Biochemist: Which surface of our target, a bacterial endonuclease, does this antibody Fv cover?

Structural biologist: It covers a strand and the helices and loops toward the C-terminus, a patch mixing aromatic, polar and acidic side chains.

Biochemist: Here is the target: MNKGYVYFLTNYRRTPIYIGVTNNIHSRVWKHKLGEGSLFTSKYKLTILIYAEEYDTISDAIAREKQLKNWHKQWKWNLVKQNNPTLEDWYDTLRGW

And the starting Fv: VH: EVQLVQSGAEVKKPGSSVKVSCKASGYTFTSSFMHWVRQAPGQGLEWIGEIYAYSGRTNYNQKFKDRATLTVDKSTSTAYMELSSLRSEDTAVYYCARQPLILSPSENSGIWGQGTLVTVSS VL: DIQMTQSPSSVSASVGDRVTITCKASQGDQPYLAWYQQKPGKSPKLLIYAAGVLQSGVPSRFSDSGSGTDFTLTISSLQPEDFATYFCQQRYDGTVTFGGGTKVEIK

Structure prediction before any mutation:
């Protein structure tokens, strides 16, 4: 059974939020850090993993992504800050994922 | 199965300190925050603070900042909460609670320890 | 600083009743609050954590609504196992704050 993940990225200044979905969160975020994620995330250097959710299927994760993209910017930041108040990069804790 | 098993009940005198332990199992200890919350008899929940198990970074409720100390021992997957200068109003059940970094609808998310009763009396 | 005003403090209800619990935050602009259930002598159990996302094993009769500062937990048809105390929870400016609780009792 392949899990689905919704994840939030930001830049080193923590100014924008990018929302993505994947079935392989460790490798996907690693590609972002290498500048190989997408043209958009590479251009704006969105490499800092600040939030993630896990779902039983990729379809559930895609549905959640669509819901979150309809939120205004402040709610996206507040969701992150309720769970990651210091906006730490969580990537290094994905060891073994 | 994620479990948080706390140390046993304690009876303390005013002015002393207590250190409550919370042994974690069933998950990667460093990939989470550990929260501490207390509940006085018949009262609501009061957040003491949190510790990021990866770095040891803490964040305290201002009310407890001068008396509470949160630590972790990564080698034993154990979190500790120490509260000093105890008073009778510190009598409460003290809970540890896990916050995973990656949130999931799994019942293994949002797990709390069984609670530790600390009674402060003269 | 921030206050979470939870109402009512208690409610007497019968099995099958619809129960509504509200929380109002004095500050904040949140997309959701977390909601917990606590039975006597037990630790709290997380019900809702991410804007309408129920924890696994939480029955669909539980739902949340609201945003900003005004939030509601609804139990659409109360069951015997739902008699408990319920708490909302918010984090604002780094500090976690709980509502005062709502005790749901048998009428």
């Amino acid at each position: 059974m392949n899990k689905g993940y919704v994840y939030f990225l930001t830049n080193y200044r923590r100014t924008p939020i990018y929302i993505g979905v994947t079935n392989n969160i460790h490798s996907r975020v690693w590609k972002h850090k290498l500048g190989e994620g997408s043209l958009f995330t590479s251009k704006y250097k969105l490499t800092i993993l600040i939030y993630a959710e896990e779902y039983d299927t990729i379809s559930d994760a895609i549905a959640r992504e669509k819901q979150l993209k309809n939120w205004h910017k402040q709610w996206k930041w507040n969701l992150v800050k309720q769970n990651n108040p210091t906006l730490e990069d969580w990537y290094d804790t994905l060891r073994g994922w | 199965e994620v479990q948080l098993v706390q140390s046993g009940a304690e009876v303390k005198k005013p002015g002393s300190s207590v250190k409550v332990s919370c042994k974690a199992s069933g998950y990667t200890f460093t990939s989470s925050f550990m929260h501490w919350v207390r509940q006085a008899p018949g009262q609501g929940l009061e957040w003491i603070g949190e510790i990021y198990a990866y770095s040891g970074r803490t964040n305290y409720n201002q009310k407890f900042k001068d008396r509470a100390t949160l630590t972790v021992d990564k080698s034993t997957s154990t979190a500790y909460m120490e509260l000093s200068s105890l008073r009778s109003e510190d009598t409460a059940v003290y809970y540890c609670a896990r916050q995973p970094l990656i949130l999931s609808p799994s019942e293994n998310s949002g797990i709390w320890g069984q609670g530790t009763l600390v009674t402060v009396s003269s | 600083d921030i206050q979470m005003t939870q109402s009512p403090s208690s409610v007497s209800a019968s099995v099958g009743d619809r129960v509504t619990i509200t929380c109002k935050a004095s500050q904040g602009d949140q997309p959701y609050l977390a909601w917990y259930q606590q039975k006597p002598g037990k630790s709290p159990k997380l019900l809702i954590y991410a804007a309408g996302v129920l924890q696994s094993g939480v029955p669909s009769r539980f739902s949340d609504s609201g945003s900003g500062t005004d939030f509601t937990l609804t139990i659409s048809s109360l069951q015997p196992e739902d008699f408990a105390t319920y708490f909302c929870q918010q984090r604002y400016d780094g500090t976690v704050t709980f509502g005062g609780g709502t005790k749901v009792e048998i009428k």

Structural biologist: Numbering is sequential along each chain. I mark antibody residues VH or VL, and unmarked residues are the target's. All structures and binding changes here are computed predictions, not observations.

At the start, CDR-H3 runs along the strand at Ala52 to Glu54, CDR-H1 and CDR-H2 reach Thr93 and Glu88, and CDR-L1 covers the helix around Trp75.

Biochemist: Is the VH E107K variant a stronger binder?

Structural biologist: Yes, it is predicted to be stronger, and it becomes the current lead. In CDR-H3, VH Glu107 has no stable partner, whereas lysine forms a salt bridge with Glu54. A positive charge probably suits this acidic spot better.

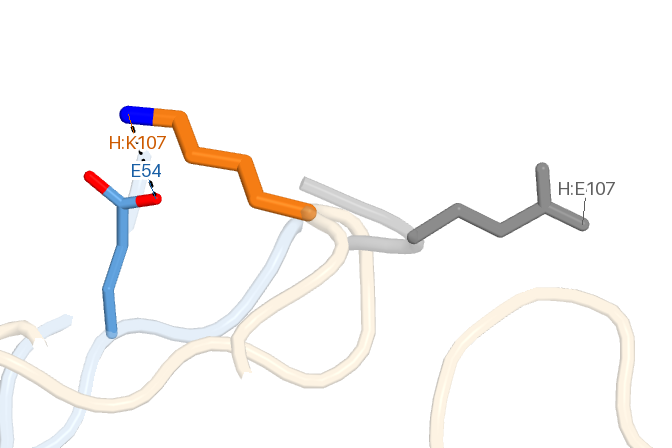
VH E107K near Glu54, with the old binder laid onto the new pose, the old side chain gray, the new one orange and the target blue. The close-ups each come from a single predicted structure, whose polar contacts are dashed; the description keeps to bonds found in a majority of the models.

Biochemist: If VH L103P + VL Q30Y were made, would it lose grip?

Structural biologist: Yes, its predicted grip loosens. VH Leu103 pairs its backbone with Ala52 and Glu54, but proline, lacking an amide hydrogen, keeps only the Glu54 bond. In CDR-L1, tyrosine rests on Asn78 and gives up the hydrogen bond from VL Gln30 to Gln82. Either replacement could be responsible.

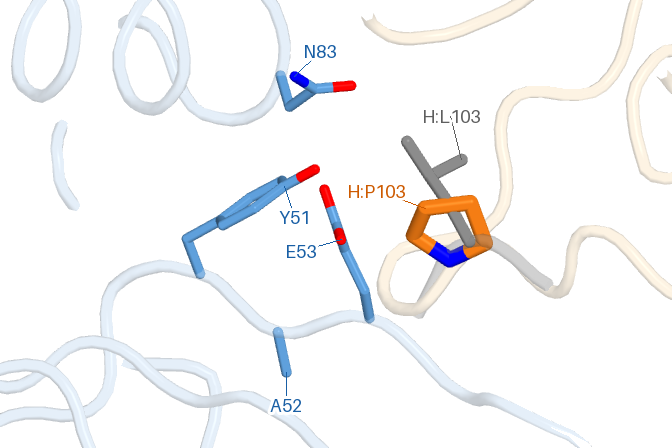
VH L103P beside Tyr51, Ala52, Glu53 and Asn83.

Biochemist: Is VH E50R stronger than the current lead?

Structural biologist: No, it is modelled as weaker. VH Glu50 in CDR-H2 grazes Pro85, and arginine only brushes Gln82, Asn83 and Pro85. VH Gln99 loses its bond to the Asn83 backbone, bonding to the side chain instead, so the longer residue may disturb its neighbours.

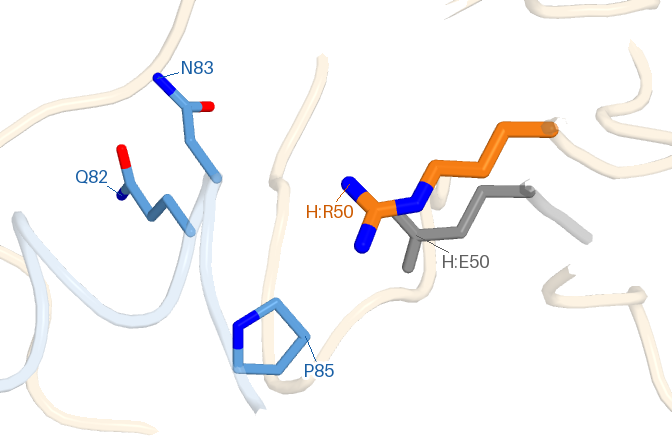
VH E50R near Gln82, Asn83 and Pro85.

Biochemist: Were the binder to carry VH S31Y + VL Y32W, how would it fare?

Structural biologist: Likely worse than the current lead. In CDR-H1, VH Ser31 hydrogen-bonds to the Thr93 backbone, while tyrosine just leans on that residue. In CDR-L1, tryptophan sits against Leu79 and Gln82 as VL Tyr32 does, but loses the backbone bond to Gln82. Larger rings apparently fail to repay the lost polar contacts.

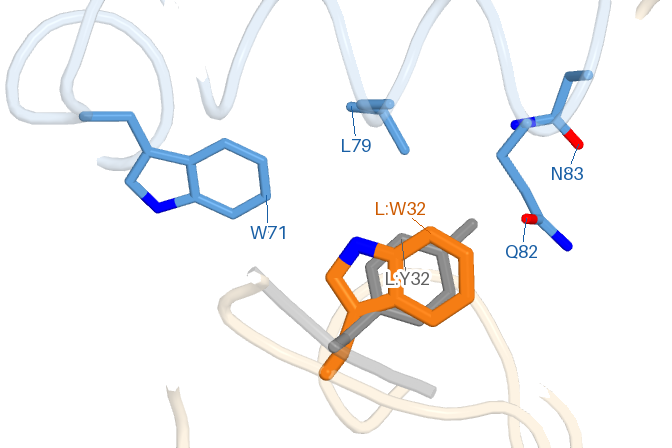
VL Y32W among Trp71, Leu79, Gln82 and Asn83.

Biochemist: Gain, loss or no change from VH S55R + VH L103Q?

Structural biologist: A predicted gain, so both join VH E107K in the current lead. VH Ser55 in CDR-H2 makes no lasting contact, but arginine reaches Glu88 for a salt bridge. VH Gln103 keeps leucine's backbone pairing and adds packing against Tyr51 and Asn83. Both plausibly help, though this trial cannot divide the credit.

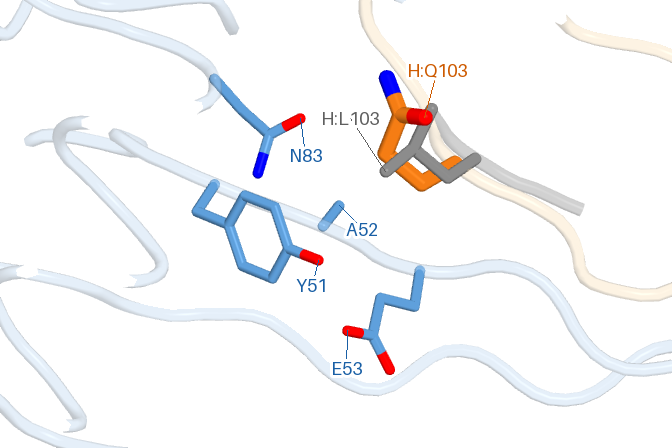
VH L103Q beside Tyr51, Ala52, Glu53 and Asn83.

Biochemist: Does VH S31R make a stronger binder?

Structural biologist: Yes, stronger by prediction, and it is carried into the current lead. Arginine retains serine's bond to the Thr93 backbone, adds one to the Arg95 backbone, and lies against Trp97 instead of Gly96. Its reach and hydrogen-bond donors seem to suit the carbonyls of the target's tail.

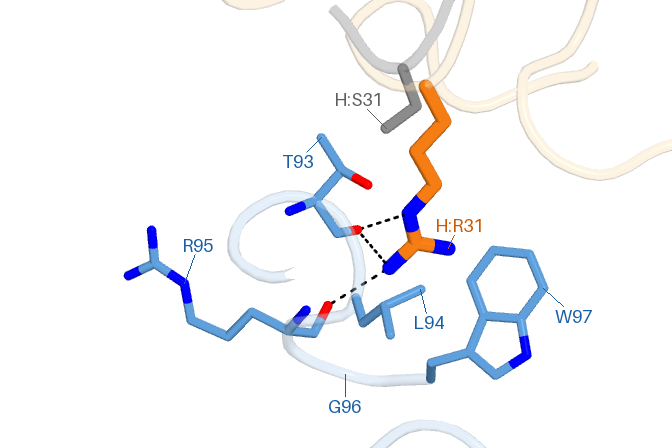
VH S31R alongside the stretch from Thr93 to Trp97.

Biochemist: Would VH Q99L loosen the grip?

Structural biologist: Yes, the computed grip loosens sharply. VH Gln99 in CDR-H3 hydrogen-bonds to the Asn83 backbone, which a leucine side chain cannot do. That may be the cause, but the variant's pose is too uncertain to describe its contacts.

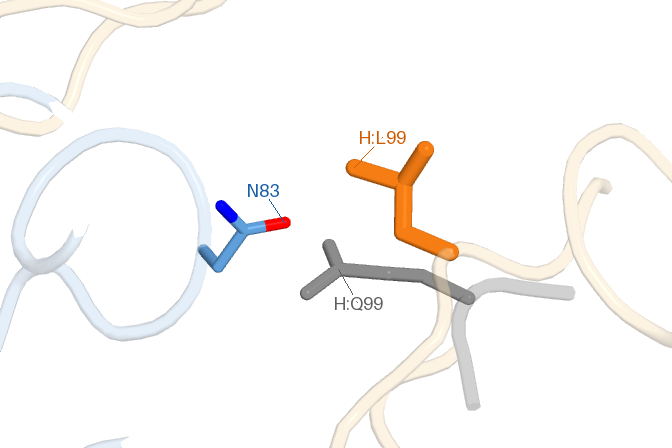
VH Q99L near Asn83, with the variant laid onto the earlier design's pose.

Biochemist: Is VH L101V a stronger binder than the current lead?

Structural biologist: No, it is predicted to be weaker. VH Leu101 in CDR-H3 nestles against Trp90 and Thr93, while valine reaches only Trp90. It is still hydrophobic, but probably too short to fill the space.

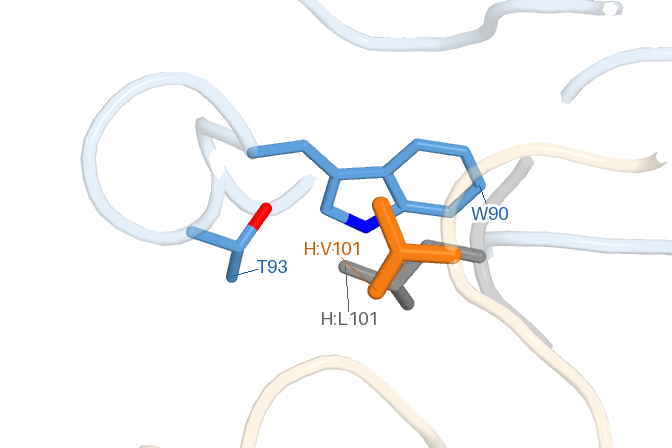
VH L101V beside Trp90 and Thr93.

Biochemist: How would VH Q103P + VL Q30Y fare?

Structural biologist: Likely worse than the current lead, in which VH Gln103 now hydrogen-bonds to Asn83. Proline loses that bond, although it keeps the Glu54 backbone pairing and touches Glu53. VL Tyr30 only skims the helix, without glutamine's hold on Gln82. Losing these amide contacts may explain the result.

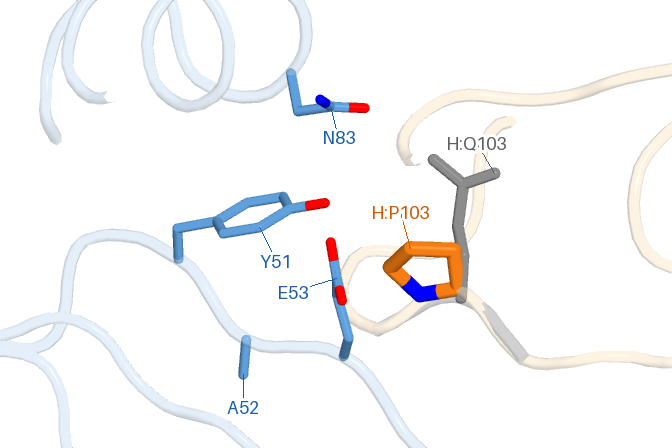
VH Q103P beside Tyr51, Ala52, Glu53 and Asn83.

Biochemist: Gain, loss or no change from VH R31G + VH L101D?

Structural biologist: A large predicted loss. Glycine surrenders arginine's hold on the tail and scarcely meets Thr93. Aspartate still touches Trp90 and hydrogen-bonds to Thr93, but placing a charge in leucine's hydrophobic seat is probably costly. Their separate shares are unknown.

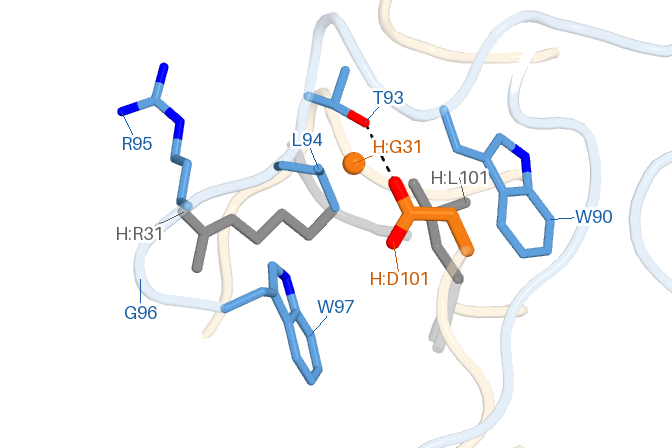
VH R31G + VH L101D with Trp90 and the stretch from Thr93 to Trp97.

Biochemist: Is the VH Q103K variant stronger?

Structural biologist: No, it is expected to bind about as well, so the current lead keeps glutamine. Lysine preserves both the Glu54 backbone pairing and the bond to Asn83, suggesting that either long hydrogen-bond donor serves.

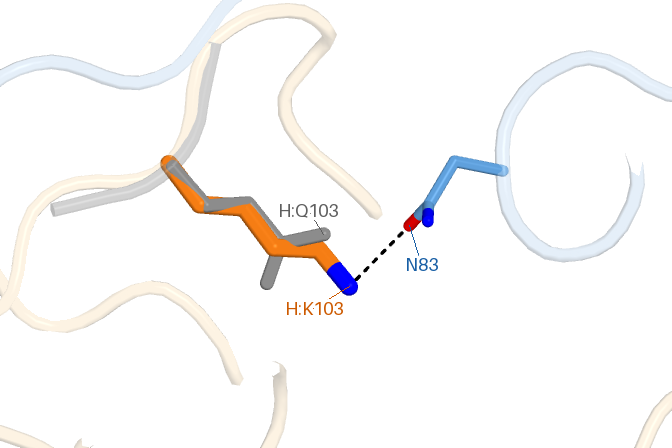
VH Q103K next to Asn83.

Biochemist: If VH T30V + VH R31N were made, would it lose grip?

Structural biologist: Yes, its modelled grip slackens. VH Thr30 only grazes Thr93, and valine has no consistent contact. Asparagine holds the Thr93 backbone but misses Arg95 and Trp97. Its shorter reach is a plausible cause, though the trial does not isolate it.

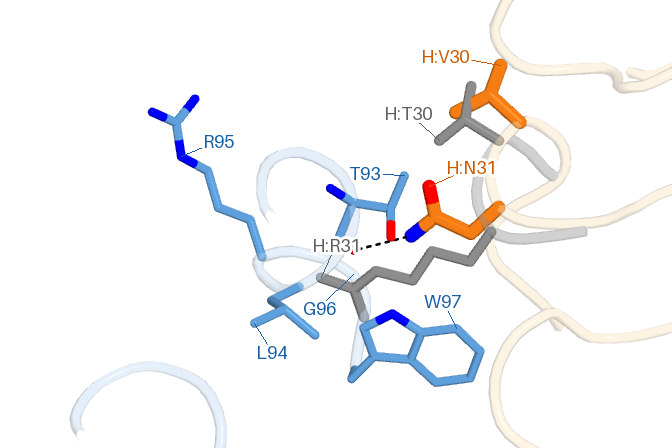
VH T30V + VH R31N alongside the stretch from Thr93 to Trp97.

Biochemist: Does VH Q103M + VH S104H bind more strongly than the current lead?

Structural biologist: No, more weakly in the prediction. Methionine loses glutamine's bonds to Glu54 and Asn83. Histidine, like serine, bonds to the Glu54 backbone, and it adds packing against Tyr55. However, VH Ser106 lets go of Asp56, and VH Lys107 of Glu54, so the loop may fit this acidic stretch less well.

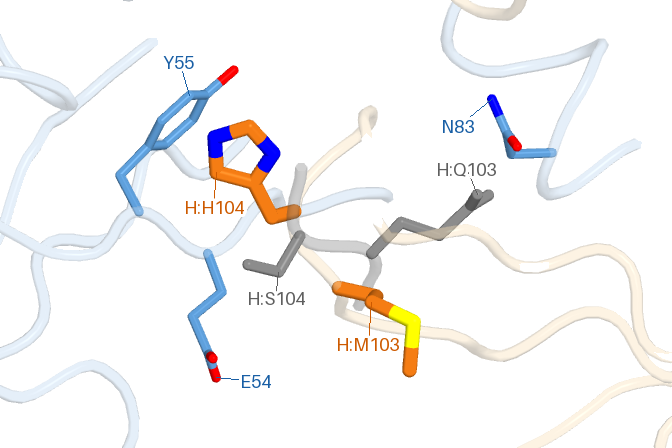
VH Q103M + VH S104H near Glu54, Tyr55 and Asn83.

Biochemist: Were it to carry VH I102L + VL D29L, how would it compare?

Structural biologist: Likely far worse than the current lead. VH Ile102 in CDR-H3 fits among Tyr5, Ala52, Glu53, Glu54 and Trp97, and the differently branched leucine loses the glutamates. In CDR-L1, replacing VL Asp29 removes a hydrogen bond to Trp75, though its backbone bond to Asn78 survives. Shape, polarity or both could matter.

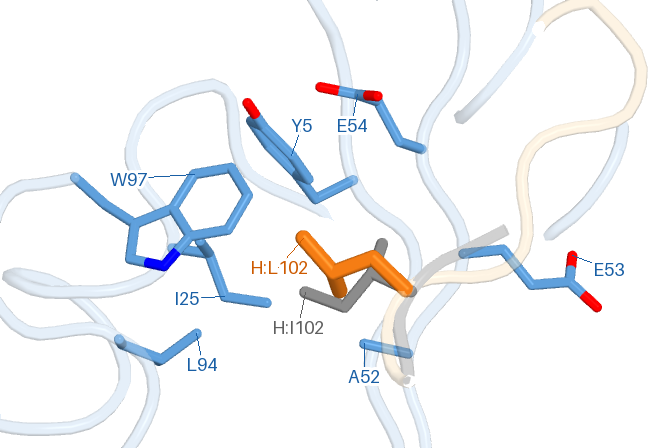
VH I102L among Tyr5, Ala52, Glu53, Glu54 and Trp97.

Biochemist: Gain, loss or no change from VH E50I + VH R57D?

Structural biologist: A large computed loss. VH Arg57 in CDR-H2 lies against Thr86 and forms a salt bridge with Glu88. Aspartate does neither, and Glu88 may repel it. Isoleucine also loses glutamate's faint touch on Pro85, so I cannot blame the charge reversal alone.

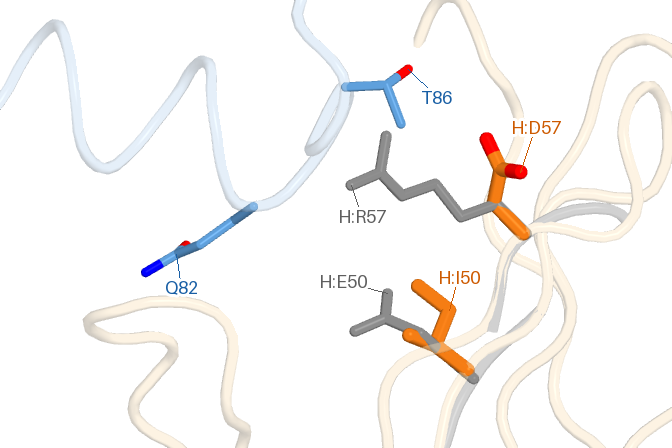
VH E50I + VH R57D near Gln82 and Thr86, with the old binder laid onto the new pose.

Biochemist: Is VH L101N a stronger binder?

Structural biologist: No, it is predicted to be much weaker. Asparagine keeps leucine's contact with Trp90 and loses Thr93, just as valine does. The larger penalty suggests that this site disfavors polarity, which also fits the aspartate trial.

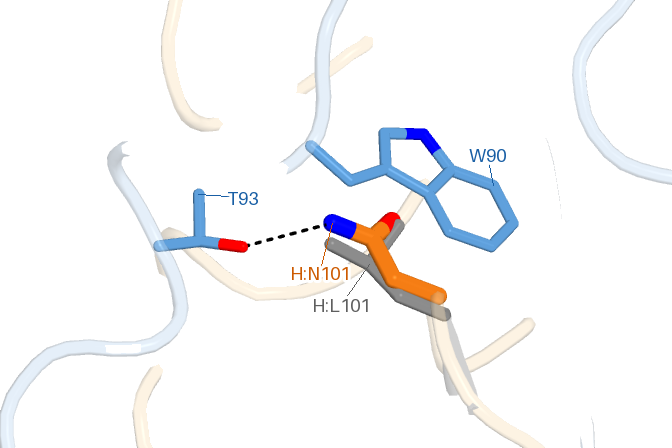
VH L101N beside Trp90 and Thr93.

Biochemist: Would VH R57Y + VH S106N lose grip on the target?

Structural biologist: Yes, its grip is expected to loosen. Tyrosine hardly meets Glu88 and cannot replace arginine's salt bridge. In CDR-H3, asparagine keeps serine's bond to Asp56 and adds packing there. The missing charge seems the likelier cause, though neither replacement is tested alone.

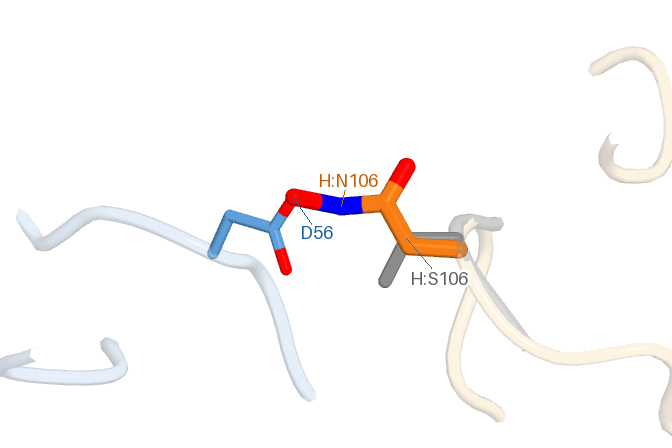
VH S106N next to Asp56.

Biochemist: Which design is best overall?

Structural biologist: The one carrying VH S31R + VH S55R + VH L103Q + VH E107K, with VL unchanged. It is predicted to bind far better than the start, with a confidently modelled interface.

Its sequence is: VH: EVQLVQSGAEVKKPGSSVKVSCKASGYTFTRSFMHWVRQAPGQGLEWIGEIYAYRGRTNYNQKFKDRATLTVDKSTSTAYMELSSLRSEDTAVYYCARQPLIQSPSKNSGIWGQGTLVTVSS VL: DIQMTQSPSSVSASVGDRVTITCKASQGDQPYLAWYQQKPGKSPKLLIYAAGVLQSGVPSRFSDSGSGTDFTLTISSLQPEDFATYFCQQRYDGTVTFGGGTKVEIK

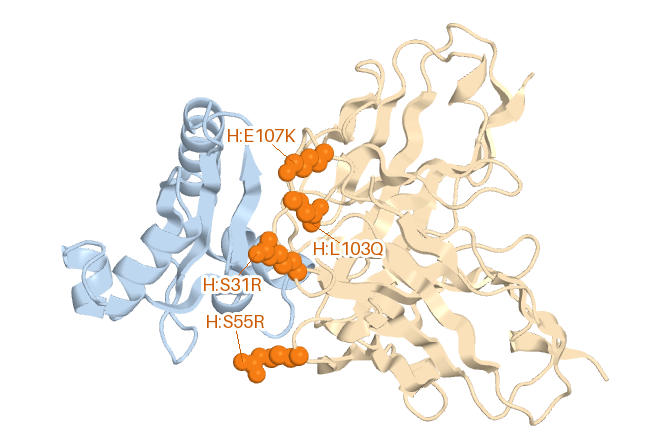
The whole final complex, with the target pale blue, the binder pale orange and side chains that differ from the start as orange spheres.

Biochemist: So what does this target want from a binder?

Structural biologist: The predictions favor a hydrophobic centre surrounded by hydrogen bonds and well-placed positive charges. Single replacements support VH Leu101 against Trp90 and Thr93, VH Gln99 at the Asn83 backbone, VH Lys107 beside Glu54 and VH Arg31 along the tail. VH position 103 accepts glutamine or lysine, each bonding to Asn83 while its backbone pairs with the strand.

Paired replacements suggest, less firmly, keeping VH Ile102 against the strand, VH Arg55 and VH Arg57 at Glu88, and polar VL Asp29 and VL Gln30 facing Trp75 and Gln82.

The predictions discourage shorter or polar side chains at VH 101, leucine at VH 99 and, on paired evidence, proline at VH 103 or an acid at VH 57. No variant introducing a new aromatic side chain comes out ahead. Positive charge also seems to need a partner, since arginine at VH 50 finds no firm one and is predicted to weaken binding.